A lysine is the most distinctive residue of this site: a long side chain on a helix, with a greasy stem and a positively charged tip, so a binder can meet it with nonpolar surface, with an acid, or with both. It belongs to an HMA domain-containing protein from Bacteroides graminisolvens. HMA domains are best known for binding metal ions. The binder was an antibody Fv, with its heavy chain written HC and its light chain LC, each numbered sequentially from its first residue. All structures and all effects on binding described here were computed by a prediction model; none was measured in a laboratory.

Target sequence: MKKVFLMLTIVAFSSVVVNAQSHVGHHATTTQKAKTSSTHAMLGVQGNCDMCKARNEKAALGVKGVSSAMWEAKDQKLHVNYNASVTNLSAISKAIAKVGHDTEKDKAIPEVYKALPGCCKYKK

Starting design: VH: EVQLVESGGGLVQPGGSLRLSCAASGFTFDDNLMSWVRQAPGKGLEWVSLIYPAGVTNYADSVKGRFIISRDNSKNTLYLQMNSLRAEDTAVYYCARETVINPIDVWGQGTTVTVSS VL: DIQLTQSPSFLSASVGDRVTITCRASQGSGLELAWYQQKPGKAPKLLIYGATKLQSGVPSRFSGSGSGTEFKLTISSLQPEDFATYYCQQGGSTPPVTFGQGTRLEIK

Backbone model:
């Protein structure tokens, strides 16, 4: 049986419980069950190297509302956590495309891609 | 007009602490990367620290563990808490607006920190 | 860390001269390089970004070139107000942000 755990997607912020939730209130599942301020998602992002990793992560972190970003060349995925009340995956994708990297949602700006370091040129 | 105005510099003894402030105006502070850059007398520029819009931070190795960058987006203000100060921390400290790709496109006028007995 | 080395460290020139300052990076090969001008007692001012792009309000006698590990700032005809110290910076995708050691340009 799954337990309700939504204590953390609350509006008031601080990782307060959860409720506090400890007491778990049955009624407490109502309005106080504030929305989570953090959403985890993965975005396909092309790249080759550690410079690509640094650029992709910095571009994502530069978007207001993004609290973490990690990209790995091995799987070509960016893992992000962000506040969905402030931003969304589309905005993050566009920010990465603006610094020269294709995502699964957006194409890199061609002139920015052409200006990337040689080790970052993943297209053939 | 975009402006950054630093304050809080002064004379302090080694081992002491000081807090710098930077008041920002003329742009949407919340959306921007902010940094501190310092310049020792007669020397070049040295990047100190960066803070992202959501509060993720980076530090130069020379200050890591002693300096704390922070921001208050409701007051459009950037801070640098400097602890365990050393003579080599003597410099003019500039508040700066950074971009994702670099460069720093806006600089404050600087505030002077002198660490001396 | 990327180390930036400027040459020359010091340059003496006359009004009207063409000068070139070089910045070499220890590694890296991008166009994420900037040039700054700094006059005594003043904050640095951005001149060139993206290695070649002129910042708004900067006179067209300033230009940037280069790629890979070698970049240049050129002033085509020196004016009296151009005597200053110049710094290159590479940061962008490779923290920490680093600066060259500076080139002081003085009047002959």

The lysine is target Lys58. In the starting model, HC Glu98 formed a salt bridge with it, while HC Tyr52 and HC Val100 lay against it. Target Leu61, Ala59 and Gly62 offered nonpolar surface nearby. Two more positive charges flanked the area: target Arg55, paired with LC Glu32, and target Lys64, paired with HC Asp30. The starting design was the first parent sequence.

Trial 1 combined HC p.Tyr52Ile + LC p.Leu31Pro + LC p.Ser93Asn + LC p.Thr94Lys. The variant came out far behind the parent sequence in the prediction, which stayed in place. Before the change, HC Tyr52 in CDR-H2 covered target Lys58 and Leu61, LC Leu31 in CDR-L1 rested on target Ala115, and LC Ser93 in CDR-L3 hydrogen-bonded to target Arg55. LC Thr94 only grazed target Met51. The model offered no trustworthy placement for the variant, so no new contacts can be described. One possible factor is that LC Lys94 brought positive charge towards a site already rich in it, but the four substitutions cannot be separated.

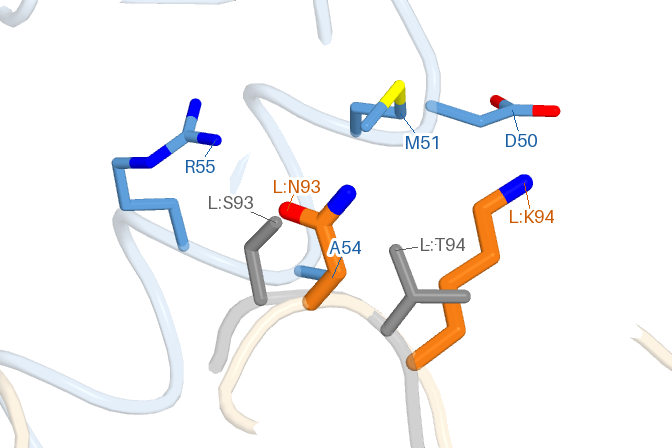
LC p.Thr94Lys and LC p.Ser93Asn, with old side chains in gray, new ones in orange and target residues including Met51 and Arg55 in blue; the variant is laid onto the earlier design's pose. Throughout, dashed lines are the polar contacts of just the one model drawn; some don't hold up in repeat predictions, and the text doesn't count them.

Trial 2 tested a single substitution, HC p.Tyr52Arg. By the model, it was much less likely to bind than the parent sequence, which was kept. The tyrosine had lain over target Lys58 and Leu61; with arginine, the binder could not be placed confidently. A reasonable inference is charge repulsion, since arginine and target Lys58 are both positive. Here the predicted loss belongs to position 52 alone.

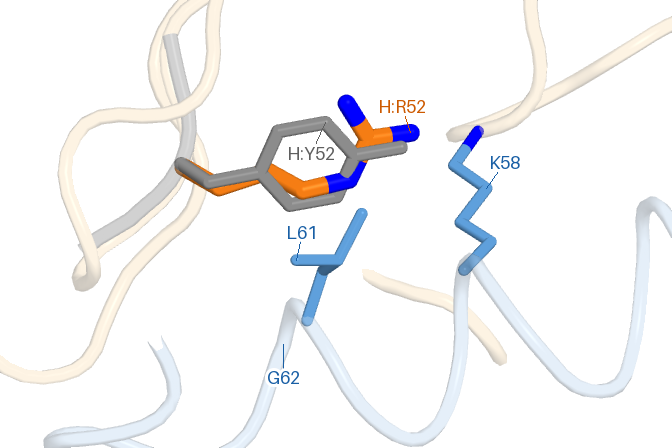
HC p.Tyr52Arg near target Lys58, Leu61 and Gly62, with the variant laid onto the earlier design's pose.

Trial 3 joined HC p.Val56Tyr + HC p.Glu98Gln + LC p.Ser93Asp + LC p.Thr94Ile. Predicted affinity fell a long way, and the parent sequence was unchanged. The binder also adopted a different pose. HC Val56, in CDR-H2, had touched target Leu61; HC Tyr56 instead met target Ile109, Glu111 and Val112. LC Asp93 formed a salt bridge with target Arg55, and LC Ile94 gained contacts with target Arg55, Lys58 and Val99, plus a backbone hydrogen bond to Lys58. HC Gln98, however, had no steady partner. Glutamine carries no charge, so it could not replace the salt bridge from HC Glu98 to target Lys58, which may have contributed to the loss.

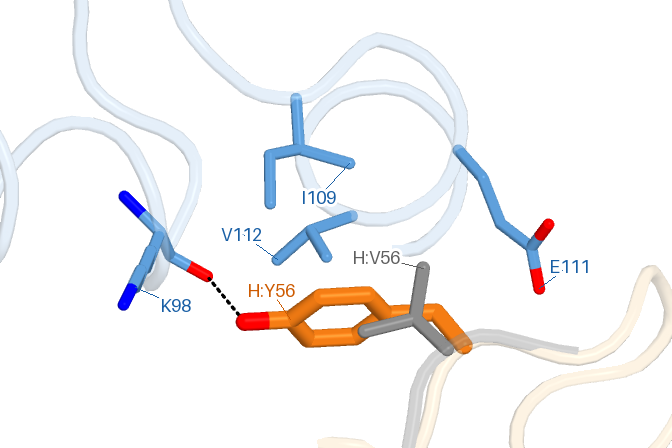
HC p.Val56Tyr near target Ile109, Glu111 and Val112, with the old binder laid onto the new pose.

Trial 4 brought together HC p.Val100Thr + HC p.Ile101Leu + LC p.Ser29Phe + LC p.Gly92Glu. It scored below the parent sequence in the prediction, so nothing was carried forward. In CDR-H3, HC Val100 had sat against target Lys58 and Ala59, whereas threonine made only light contact there. HC residue 101 moved its contact from target Val99 to Lys98. LC Phe29, in CDR-L1, merely skimmed target Met51, Arg55 and Pro117. LC Glu92 gained a salt bridge with target Arg55, but the backbone hydrogen bond from LC Gly92 to target Lys58 disappeared, as did the bond from LC Ser93 to Arg55. Threonine's greater polarity may have suited target Ala59 less well than valine, though the bundle leaves that unproven.

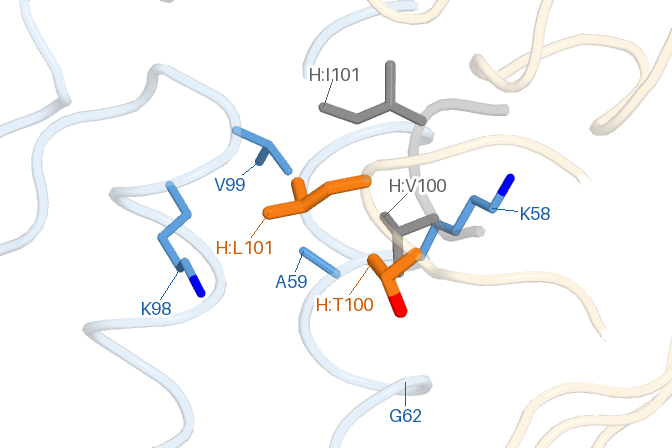
HC p.Val100Thr and HC p.Ile101Leu near target Lys58, Ala59, Lys98 and Val99.

Trial 5 paired HC p.Tyr52Trp + LC p.Ser29Tyr. The model ranked the pair far lower than the parent sequence, which remained. HC Tyr52 had covered target Lys58 and Leu61, and LC Ser29 had lightly touched target Pro117 and Gly118. Neither new side chain received a dependable position. Tryptophan is aromatic like tyrosine but larger, so size may have been a problem at HC position 52; LC Tyr29 could equally have been responsible.

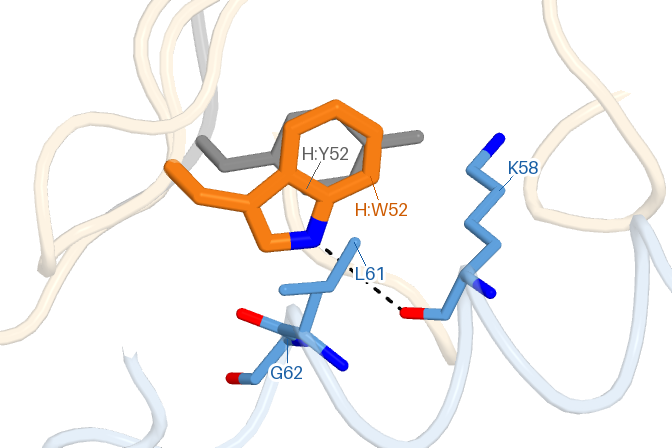
HC p.Tyr52Trp near target Lys58, Leu61 and Gly62.

Trial 6 made HC p.Val56Gln + HC p.Val100Ala. The result was a large drop in predicted affinity, and the parent sequence stood. HC Gln56 kept the contact with target Leu61 and added a hydrogen bond to the backbone of target Ser67. HC Ala100 fared differently: valine's contact with target Lys58 and Ala59 shrank to a light touch on Lys58 and Gly62. Alanine is smaller than valine, so lost nonpolar contact is a plausible part of the explanation.

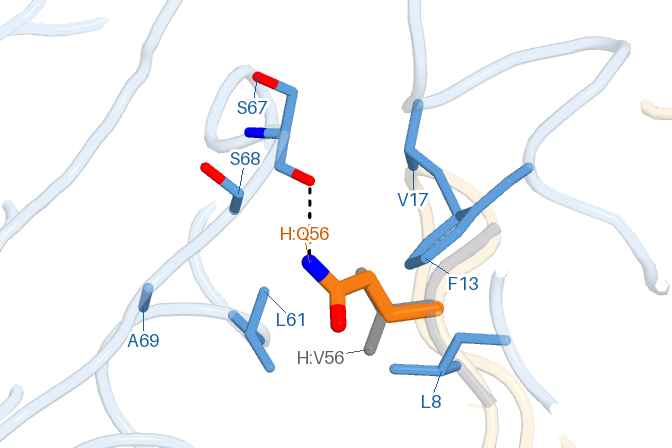
HC p.Val56Gln near target Leu61 and Ser67, with the old binder laid onto the new pose.

Trial 7 changed one residue, HC p.Tyr52Phe. It came out ahead in the prediction and became the new parent sequence. Phenylalanine held the same contacts with target Lys58 and Leu61. Around it, HC Asp31 now touched target Lys64, HC Ala54 touched Ser67, and LC Gln27 touched Pro117. The model also lost the salt bridge from HC Asp30 to target Lys64, the contact of HC Pro53 with Gly62, and the hydrogen bond from LC Ser93 to Arg55. The likeliest inference is that phenylalanine kept the aromatic ring while removing a polar hydroxyl from a largely nonpolar contact.

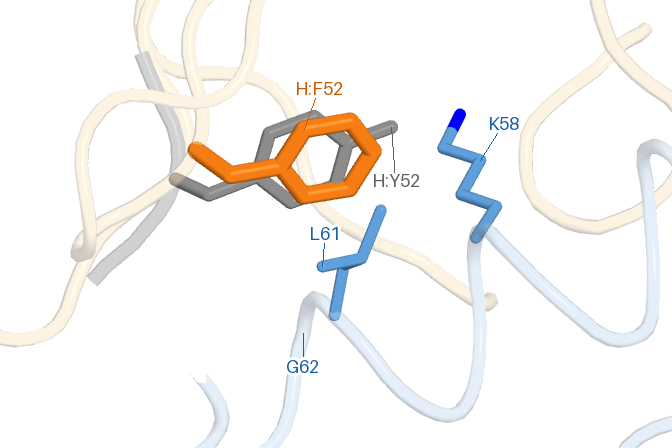
HC p.Tyr52Phe near target Lys58, Leu61 and Gly62.

Trial 8 combined HC p.Asn102Ser + LC p.Pro96Ser. Against the new parent sequence, the variant was less likely to bind, by the model, and was not adopted. Neither position, one in CDR-H3 and the other in CDR-L3, had a steady target contact before or after. The pose nevertheless shifted, losing the contacts of HC Asp31 with target Lys64, LC Gln27 with Pro117 and LC Leu31 with Glu111. Any effect of the two serines was therefore indirect, and the contacts do not reveal its cause.

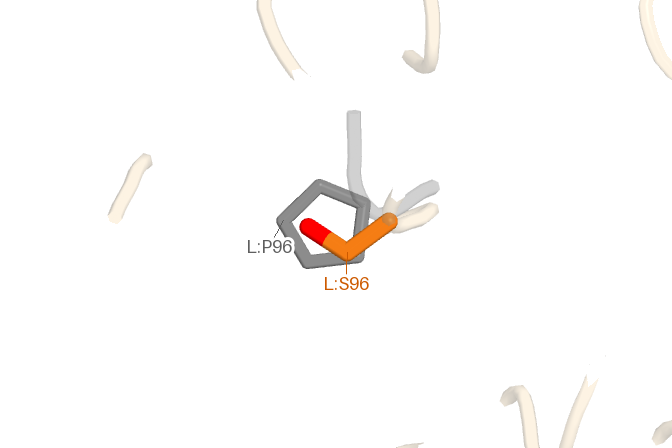
LC p.Pro96Ser, with the old binder laid onto the new pose and no target residue close enough to be drawn.

Trial 9 assembled HC p.Glu98Trp + LC p.Gly28Trp + LC p.Gly30Ser + LC p.Gly91Tyr. It ranked far lower in the prediction, leaving the parent sequence as it was. HC Glu98 had formed the salt bridge with target Lys58. LC Gly28 had brushed target Ala115, Leu116 and Pro117, LC Gly30 had shared a backbone-to-backbone hydrogen bond with Ala115, and LC Gly91 had no steady contact. The variant's placement was too uncertain to interpret. Tryptophan cannot supply the negative charge of HC Glu98, which may be one reason among several.

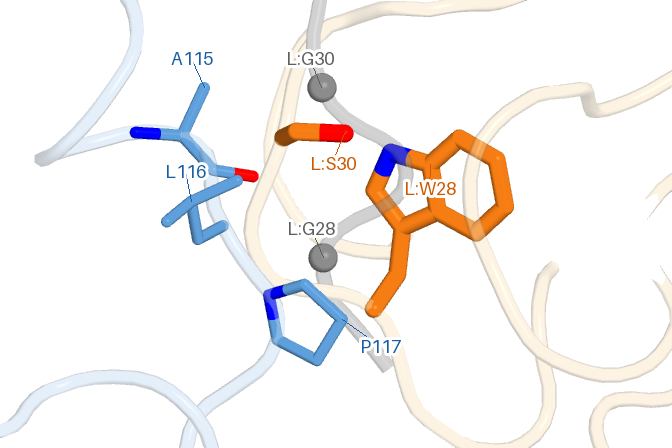
LC p.Gly30Ser and LC p.Gly28Trp near target Ala115, Leu116 and Pro117, with the variant laid onto the earlier design's pose.

Trial 10 paired HC p.Asn58Tyr + LC p.Val97Leu. Predicted affinity fell sharply, and the parent sequence was retained. HC Asn58, in CDR-H2, had no steady contact; HC Tyr58 just reached target Leu61. LC position 97 was away from the target in both models. As the pose shifted, HC Phe52 gained target Gly62, but HC Ala54 lost Ser67, LC Gln27 lost Pro117, and LC Gly30 lost its backbone bond to Ala115. These losses accompany the result without showing which substitution caused it.

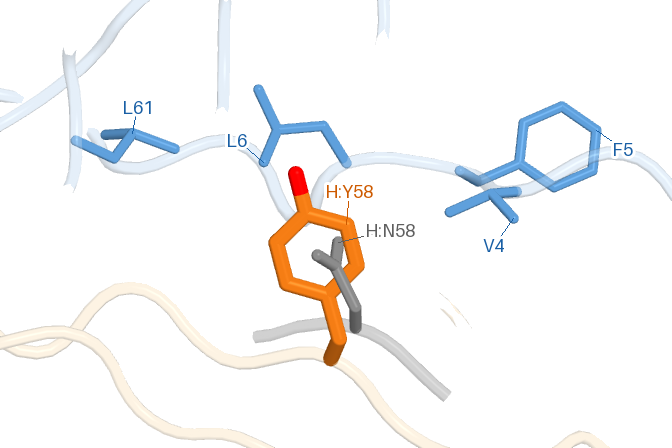
HC p.Asn58Tyr near target Val4, Phe5, Leu6 and Leu61.

Trial 11 tested HC p.Pro103Ala + HC p.Ile104Leu. The variant scored far below the parent sequence in the prediction, so the parent continued. Both residues lie in CDR-H3, and neither had a steady target contact in either model. The pose still shifted: LC Glu32 gained a salt bridge with target Arg55, while HC Val100 lost target Lys58 and Ala59, and LC Gln27 lost Pro117. An indirect effect on the loop is possible, but the contacts cannot establish it.

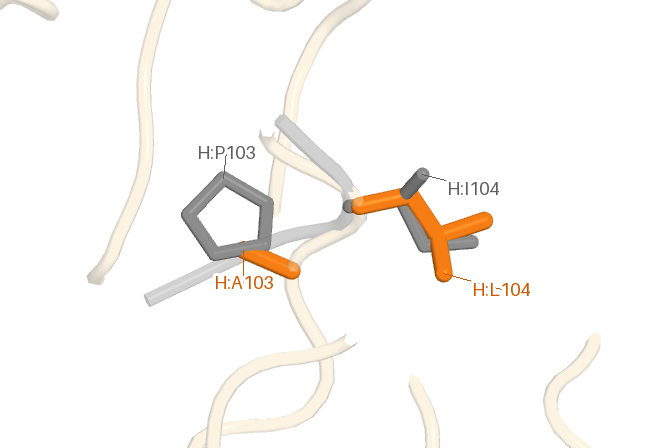
HC p.Pro103Ala and HC p.Ile104Leu, with no target residue close enough to be drawn.

Trial 12 joined HC p.Val100Ile + HC p.Ile101Leu + LC p.Gly30Ser + LC p.Gly91Val. By the model, it was much less likely to bind, and the parent sequence did not change. HC Ile100 kept target Lys58 and Ala59 and added Val99, which HC Leu101 also still touched. The shifted pose regained the salt bridge from HC Asp30 to target Lys64. On the other side, LC Ser30 lacked the backbone bond that LC Gly30 had made to target Ala115, and LC Gln27 lost Pro117. The contacts offer no clear reason for so large a predicted loss.

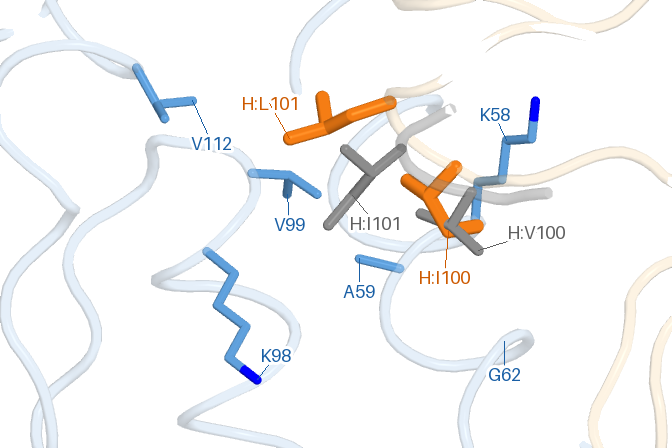
HC p.Val100Ile and HC p.Ile101Leu near target Lys58, Ala59 and Val99.

Trial 13 combined HC p.Asn102Ser + LC p.Gly30Ser + LC p.Thr94Ser + LC p.Pro96Ser. It ranked higher than the parent sequence in the prediction and replaced it. LC Thr94 had hydrogen-bonded to target Arg55 and rested on it; LC Ser94 only skimmed target Ala54. LC Ser30 lightly touched Ala115 without the former backbone bond, and the other two serines had no steady contact. Yet in the shifted pose, HC Asp30 regained its salt bridge with target Lys64, and HC Pro53 returned to Gly62. The opposite charges of HC Asp30 and Lys64 may have helped, but no single serine can be credited.

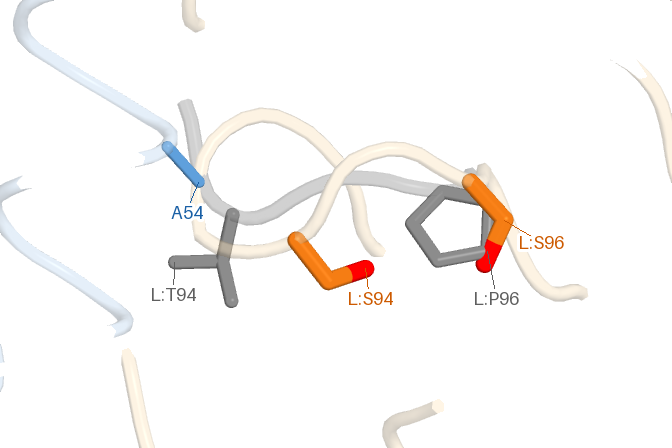
LC p.Thr94Ser and LC p.Pro96Ser near target Ala54, with the old binder laid onto the new pose.

Trial 14 paired HC p.Asn58Tyr + HC p.Pro103Tyr. The variant came out ahead in the prediction and became the parent sequence. HC Tyr58 only grazed target Leu61, and HC Tyr103 had no steady contact. Elsewhere, HC Val56 gained target Ser67 and HC Ser102 gained a hydrogen bond to Lys58, while HC Val100 lost its contact with Lys58. The added polar contact with Lys58 may have helped, but the pair's separate contributions remain unknown.

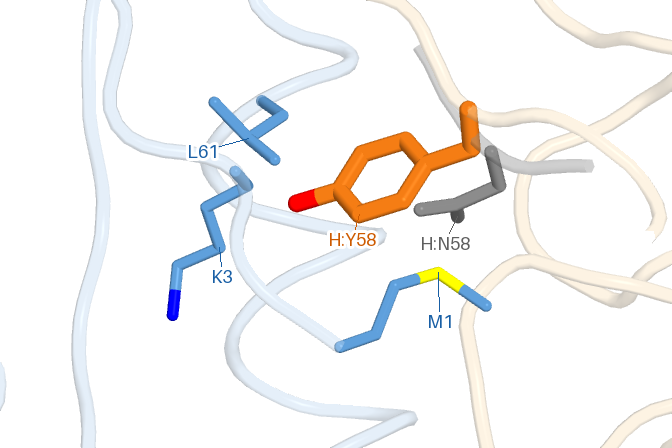
HC p.Asn58Tyr near target Met1, Lys3 and Leu61.

Trial 15 made HC p.Tyr58His + LC p.Ser30Gly. Predicted affinity was about level with the parent sequence, which was kept. HC His58 lost the slight touch on target Leu61, and LC Gly30 grazed Ala115 much as serine had. With so little contact at either position, a small net effect is unsurprising.

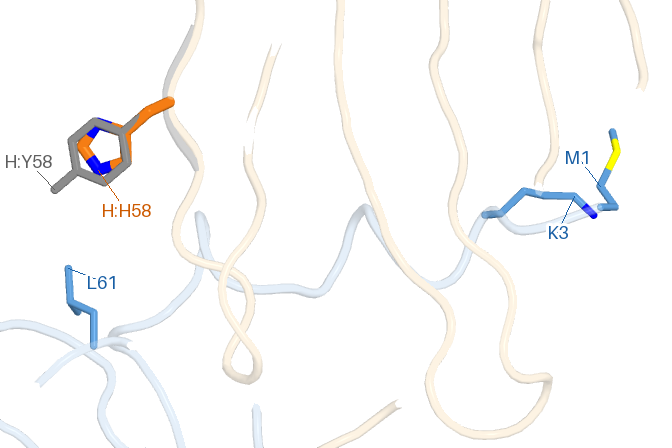
HC p.Tyr58His near target Met1, Lys3 and Leu61.

The overall best was the design from trial 14, predicted to bind far better than the starting design. It carried HC p.Tyr52Phe + HC p.Asn58Tyr + HC p.Asn102Ser + HC p.Pro103Tyr + LC p.Gly30Ser + LC p.Thr94Ser + LC p.Pro96Ser.

Best design: VH: EVQLVESGGGLVQPGGSLRLSCAASGFTFDDNLMSWVRQAPGKGLEWVSLIFPAGVTYYADSVKGRFIISRDNSKNTLYLQMNSLRAEDTAVYYCARETVISYIDVWGQGTTVTVSS VL: DIQLTQSPSFLSASVGDRVTITCRASQGSSLELAWYQQKPGKAPKLLIYGATKLQSGVPSRFSGSGSGTEFKLTISSLQPEDFATYYCQQGGSSPSVTFGQGTRLEIK

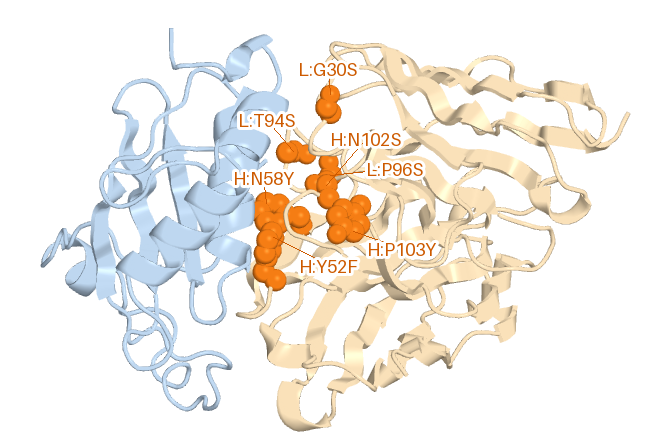
The whole final complex, with the target in pale blue, the binder in pale orange and the side chains that differ from the start shown as orange spheres.

What this target wants, as far as the predictions favor anything, begins with a nonpolar aromatic ring at HC position 52, over target Lys58, Leu61 and Gly62. Phenylalanine gave the clearest gain and arginine a clear loss, both tested alone; isoleucine and tryptophan also fell behind, but in company.

Around that ring, the predictions favor acids opposite the target's positive charges: HC Glu98 for Lys58, HC Asp30 for Lys64 and LC Glu32 for Arg55. Replacing HC Glu98 with glutamine or tryptophan accompanied large losses, always alongside other changes. More acid is not automatically better, since LC Glu92 and LC Asp93 each gained a salt bridge with Arg55 in variants that fell behind.

Modest nonpolar side chains suit the rest of the heavy-chain contact: valine at 56 for target Leu61, valine at 100 for Ala59, and isoleucine at 101 for Val99. Every alternative tried at these positions fell behind, though never alone. On the light chain, Leu31 gives nonpolar contact with target Val112, and serine at 94 was tolerated within a successful combination.

The predictions advise against positive charge at HC position 52, and caution against bulky aromatics at LC positions 28 and 29, where the evidence is bundled. Residues without direct contact also deserve care: HC Asn102Ser and LC Pro96Ser fell behind as a pair but belonged to a combination that came out ahead, and HC Asn58Tyr likewise changed fortune with its partners and parent sequence.